# Tuning a nanobody against a phosphopantetheine-binding protein

The target is a phosphopantetheine-binding protein from Streptomyces.

Target sequence: MRNGGSLSRAQFERVFHRLLTAALAAQDVPEDGTTLADAGLDSFRTLALMMDMEEEFNFLWPATTMANATRSLSVTRLREEVWDLLERGES

Starting nanobody, numbered sequentially rather than by an antibody scheme: QVQLVESGGGLAKPGGSLRLSCVATGTISNILLMGWYRQAPGKDRELVAEIFFNGSTFYADSVKGRFTISRDDAKNAVYLQMSDLKSEDTAVYYCNIISRYYEGGRRRLAQYWGQGTRVTVSS

Predicted complex (target, then binder):
Amino acid sequence: MRNGGSLSRAQFERVFHRLLTAALAAQDVPEDGTTLADAGLDSFRTLALMMDMEEEFNFLWPATTMANATRSLSVTRLREEVWDLLERGES
Amino acid sequence: QVQLVESGGGLAKPGGSLRLSCVATGTISNILLMGWYRQAPGKDRELVAEIFFNGSTFYADSVKGRFTISRDDAKNAVYLQMSDLKSEDTAVYYCNIISRYYEGGRRRLAQYWGQGTRVTVSS
């Protein structure tokens, strides 16, 4: 992320998908609507991924988002939650 | 060292109740998630219930409405109240705790497992 500038959507997506595929040990991004649980992440690995995103993008997750991610949050929804937090400057 | 001490397992009849307890000993910081898993003979370990530090809970469909998870942060304990027990609930139940700590300025996760407590439901 540039100092004093905003991250482009394309740059964000590349970094997001790199972190996600690394957590899944997969070559490709899961299809839209796939939950993190259905993609194969247990609660520990889901929390680890979310902490990696906090560190990479320099923000903190709301507690309710963390709880939802381990059960029902889709990959698509997670991506948009991170993007929304970055657009609002909430960290 | 952190150790999880489980108790409360045993033999129950269908329709009966048991209360599982799990207490963490030692120094443990920033517990994010506490939960119960189970493994029946010949099957994979499965999540039964978990509870976040903010009180949010999740239950597997097979136990929803019959089991209740709770936590006591002062004791670093998690409980599973099991009611209306069925033969399908027969398994070894494992306590799981996930905590966050800092090492070298970086956030880390630690995961702890109990040794398991046996629950047998038979008529």

Every structure and binding outcome here is a computed prediction, and nothing has been measured.

1. The first mutant pairs F53→M with N54→A in the binder's CDR2 loop, and computed binding goes down. Both original side chains rest against target A63, while neither replacement finds a lasting partner. Losing that foothold probably outweighs a new contact between binder L32 and target L47. The starting design remains the baseline.

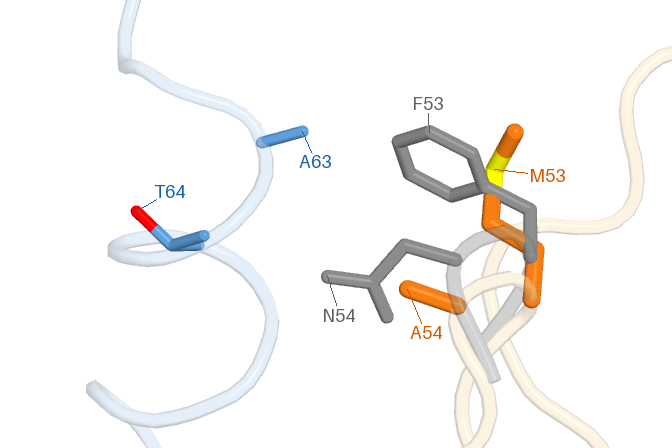
F53→M and N54→A beside target A63 and T64, with old side chains gray, new ones orange and target residues blue. In every panel, a dashed line is a polar contact in that particular model; the text follows the consensus of the predictions, so the two can differ.

2. F52→V in CDR2, with R100→Q and R108→K in CDR3, gives a predicted gain. The phenylalanine touches target L47, M66, A67 and T70, whereas valine keeps only A67, and both CDR3 positions let go of target M51. However, binder F53 and N54 now reach target A67, so a smaller residue at 52 may let the loop settle differently. All three swaps enter the baseline.

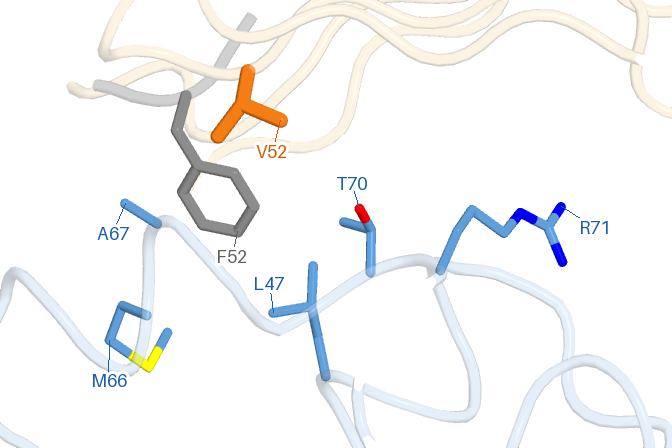
F52→V with target L47, M66, A67 and T70.

3. With V52→Y and L109→G, predicted binding is much weaker. L109 in CDR3 covers a hydrophobic helix face made of target F44, L47, A48 and M51, which glycine, lacking a side chain, only grazes. That is a likely cause, although tyrosine also shifts position 52 from target A67 to T70. Neither swap is kept.

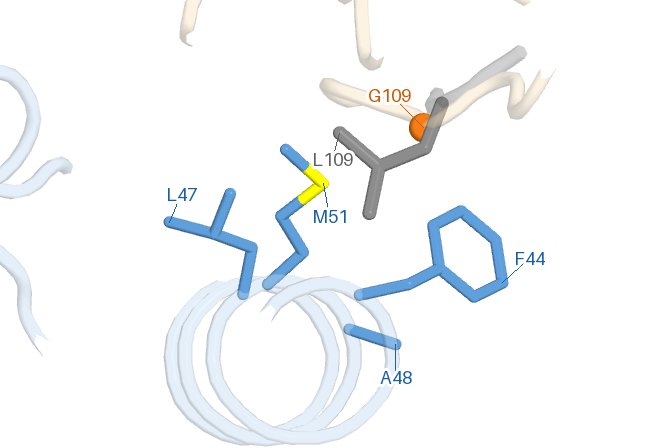
L109→G facing target F44, L47, A48 and M51.

4. L33→I in CDR1, together with N54→A, is expected to help. Isoleucine keeps leucine's contact with target L47. Alanine stays against target A67, adds a hydrogen bond between their backbones and touches target N68, suggesting that a short side chain lets the main chains meet. N54→A was also part of mutant 1's loss, so its value may depend on its neighbors. This pair joins the baseline.

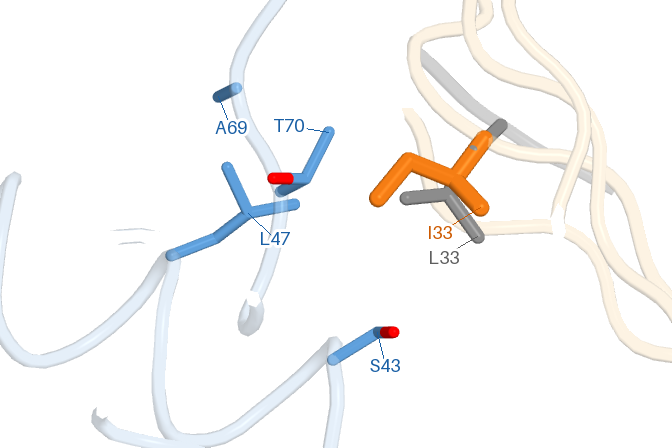
L33→I near target S43, L47, A69 and T70.

5. Combining V52→I and R107→S brings a predicted loss. Isoleucine touches target N68 and T70, as valine does in this baseline. The clearer change is in CDR3, where R107 forms a salt bridge with target E54, bonds to the backbone of W61 and lies along M51 and M66. Short, neutral serine manages only the M51 contact and a hydrogen bond to E54, which plausibly explains the loss.

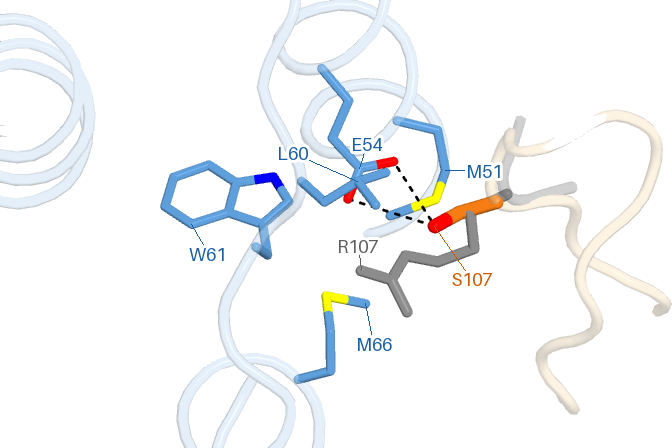
R107→S among target M51, E54, W61 and M66.

6. F53→E and Q111→E leave computed binding about level. Binder E53 retains both the contact and the backbone hydrogen bond with target A67, and E111 in CDR3 leans on target F44 as glutamine does. Both sites appear to tolerate a negative charge, but the baseline stays as it is.

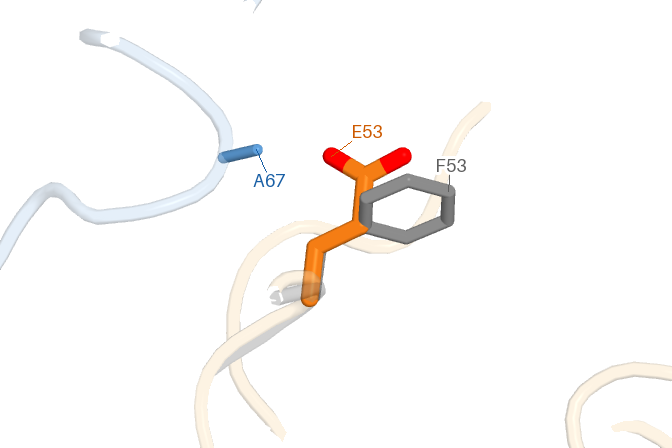
F53→E beside target A67.

7. The mutant carrying F53→L, A54→N and R106→K is expected to be a weaker binder. Positions 53 and 54 both lose their backbone bonds to target A67, with N54 bonding to target N68 instead. In CDR3, lysine trades arginine's hydrogen bond to target N58 for a salt bridge with E55. These new links apparently cannot make up for the lost backbone pairing.

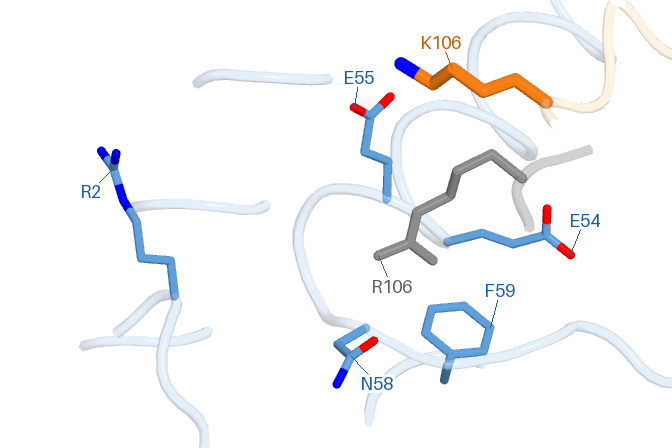
R106→K near target E54, E55 and N58.

8. Predicted binding is essentially unchanged by F53→M and Q100→L. Methionine preserves the backbone bond to target A67, and position 100 merely goes from brushing target M66 to brushing M51. Binder R107 loses its links to target W61 and M66, hinting that these matter less than its salt bridge. Neither swap is carried forward.

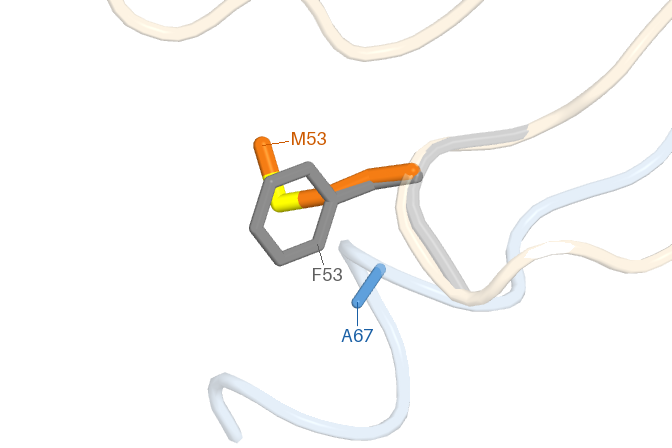
F53→M beside target A67.

9. L32→W, E50→Y and Q100→G produce a large predicted loss. In the baseline, L32 in CDR1 sits against target L47 and M66, E50 in CDR2 hydrogen-bonds to target S43, and Q100 is scarcely involved. Two bulky rings might crowd the interface, but the mutant cannot be placed reliably on the target, so that remains a guess.

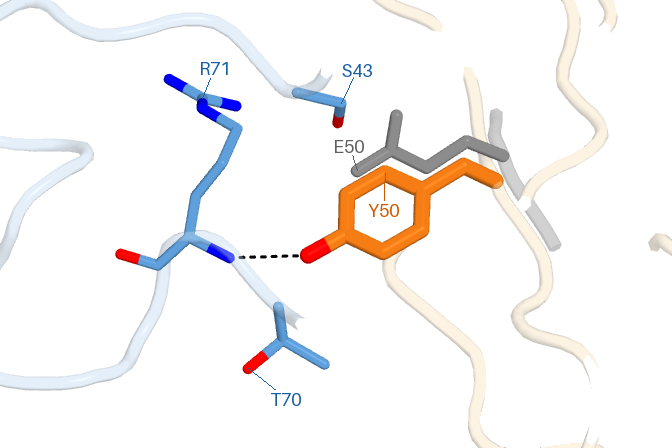
E50→Y with target S43, T70 and R71.

10. F53→V plus A54→N is expected to hurt. Valine still touches target A67 and asparagine bonds to target N68, but both backbone bonds to A67 disappear. This echoes mutant 7 and strengthens the case for that pairing, without showing which swap disrupts it.

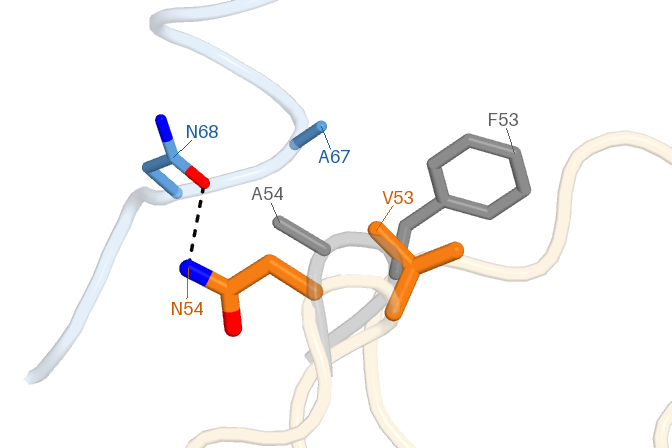
F53→V and A54→N beside target A67 and N68.

11. After V52→M and Q111→M, computed binding goes down sharply. M52 keeps target T70 but loses N68, and binder A54 no longer nestles against target A67. M111 still meets target F44. A long side chain at 52 may displace CDR2, though such modest contact changes do not explain the size of the drop.

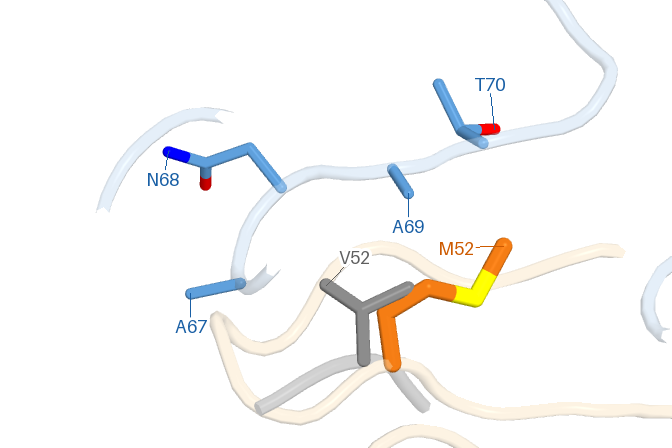
V52→M along target A67, N68, A69 and T70.

12. S56→P and L109→E are expected to make a far weaker binder. Glutamate touches the same target residues as leucine (F44, L47, A48 and M51), but burying a charge on such an oily surface is probably costly. Proline skims target A67 and N68, where serine has no lasting contact, and may also distort CDR2. Binder L32, I33 and F53 each lose a contact, and a salt bridge gained between binder E50 and target R71 does not rescue the mutant.

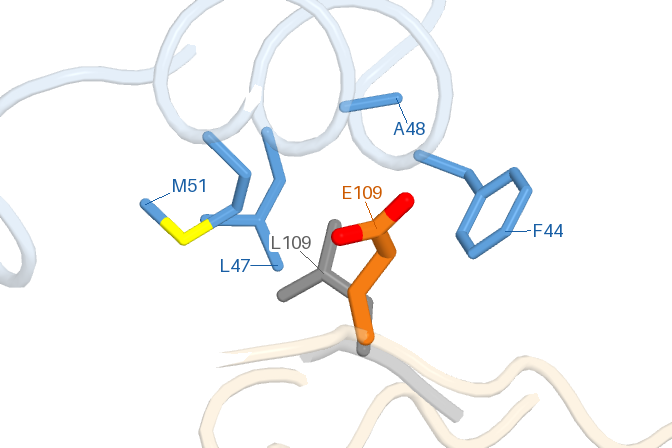
L109→E facing target F44, L47, A48 and M51.

13. The trio L32→R, F53→P and I98→Y gives a steep predicted loss. No trustworthy arrangement of the complex emerges, leaving only the old contacts as clues. Arginine would bring charge to target L47 and M66, and proline could upset the backbone pairing with target A67. Tyrosine may be too large where I98, in CDR3, fits against target S43, F44 and L47.

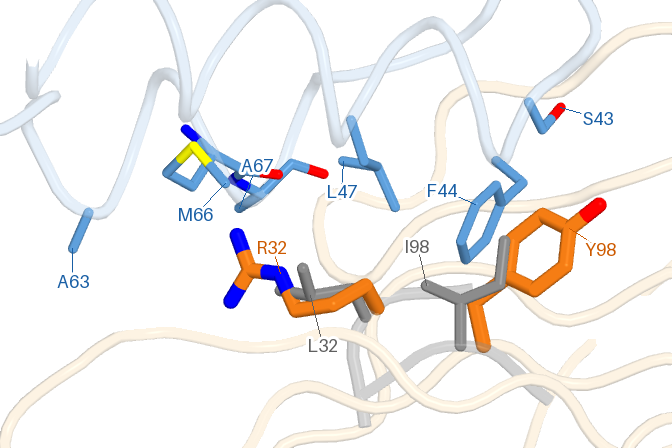
L32→R and I98→Y with target S43, F44, L47 and M66.

14. Predicted binding is weaker with F53→V and L109→M. Methionine covers the same hydrophobic target patch as leucine, and the setback is milder than in the mutants with glycine or glutamate there. As in mutant 10, V53 touches target A67 without the backbone bond. Either that missing bond or methionine's greater flexibility could be responsible.

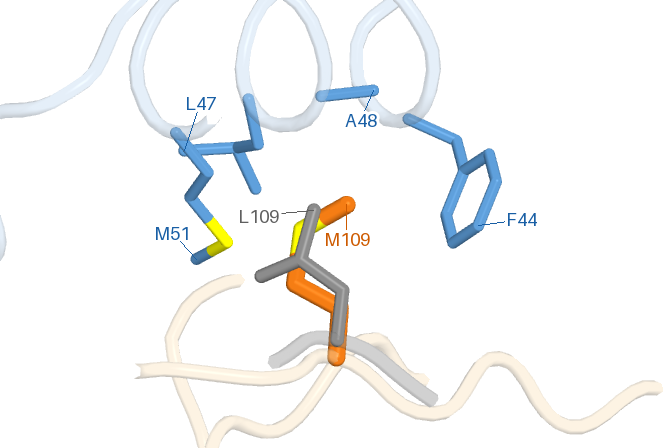
L109→M facing target F44, L47, A48 and M51.

15. Together, L32→W, I98→T and R107→I are expected to hurt badly. The modelled complex is too uncertain to supply new contacts. Chemically, isoleucine cannot replace arginine's salt bridge to target E54, and threonine offers target F44 and L47 less nonpolar surface. Tryptophan might also crowd target L47 and M66, but it is never tested alone.

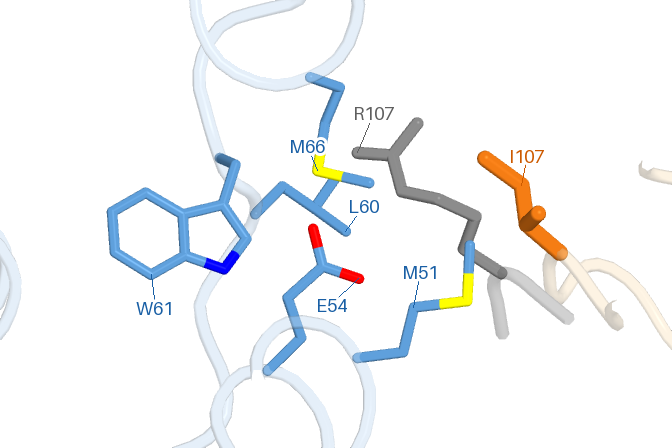
R107→I among target M51, E54, W61 and M66.

16. With V52→N and F58→V, both in CDR2, computed binding goes up. Where valine simply rests on target N68 and T70, asparagine's amide hydrogen-bonds to the backbone of N68 and A69. Position 58 makes only glancing contact before and after, but target R71 gains a salt bridge with binder E50 and a hydrogen bond with Y37 in the binder's framework. Removing the ring may give R71 room, though the two swaps cannot be credited separately. Both enter the baseline.

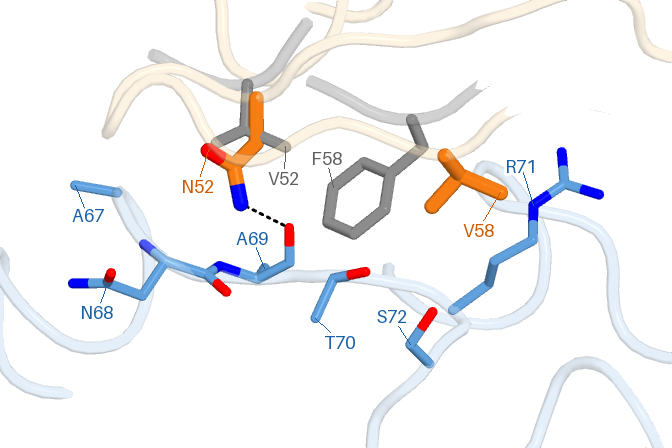
V52→N and F58→V along target N68, A69, T70, R71 and S72.

Mutant 16 is the best design overall, with much stronger predicted binding than the start. It carries L33→I, F52→N (by way of valine), N54→A, F58→V, R100→Q and R108→K.

Final sequence: QVQLVESGGGLAKPGGSLRLSCVATGTISNILIMGWYRQAPGKDRELVAEINFAGSTVYADSVKGRFTISRDDAKNAVYLQMSDLKSEDTAVYYCNIISQYYEGGRRKLAQYWGQGTRVTVSS

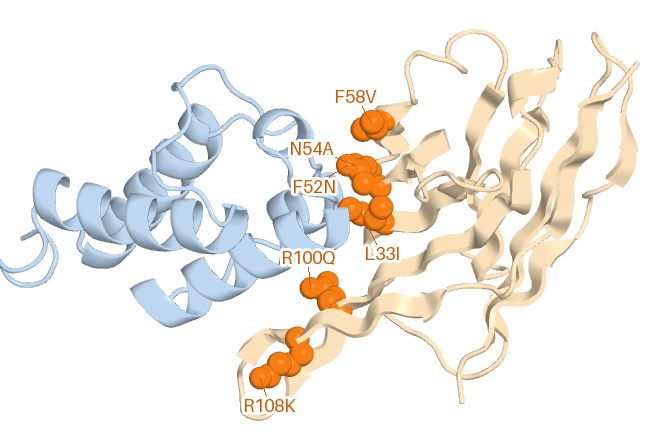
The final complex, with the target pale blue, the binder pale orange and side chains that differ from the start as orange spheres.

Against this target, the predictions favor medium-sized hydrophobic side chains over the helix bearing F44, L47, A48 and M51. Binder L109 spans that face, supported by L32, I33 and I98. Around it they favor complementary charges, with binder R107 meeting target E54 and binder E50 meeting target R71.

Along target A67 to A69, they favor a CDR2 that bonds to the backbone, with a compact asparagine at 52 and a small alanine at 54. Binder position 53 accepts phenylalanine, glutamate or methionine where its backbone bond survives.

The choices to avoid are less certain, because every swap comes with others. Still, the predictions argue against glycine or a negative charge at binder 109, bulky residues at 52, losing the arginine at 107, and changing the size or polarity of 32 and 98 together.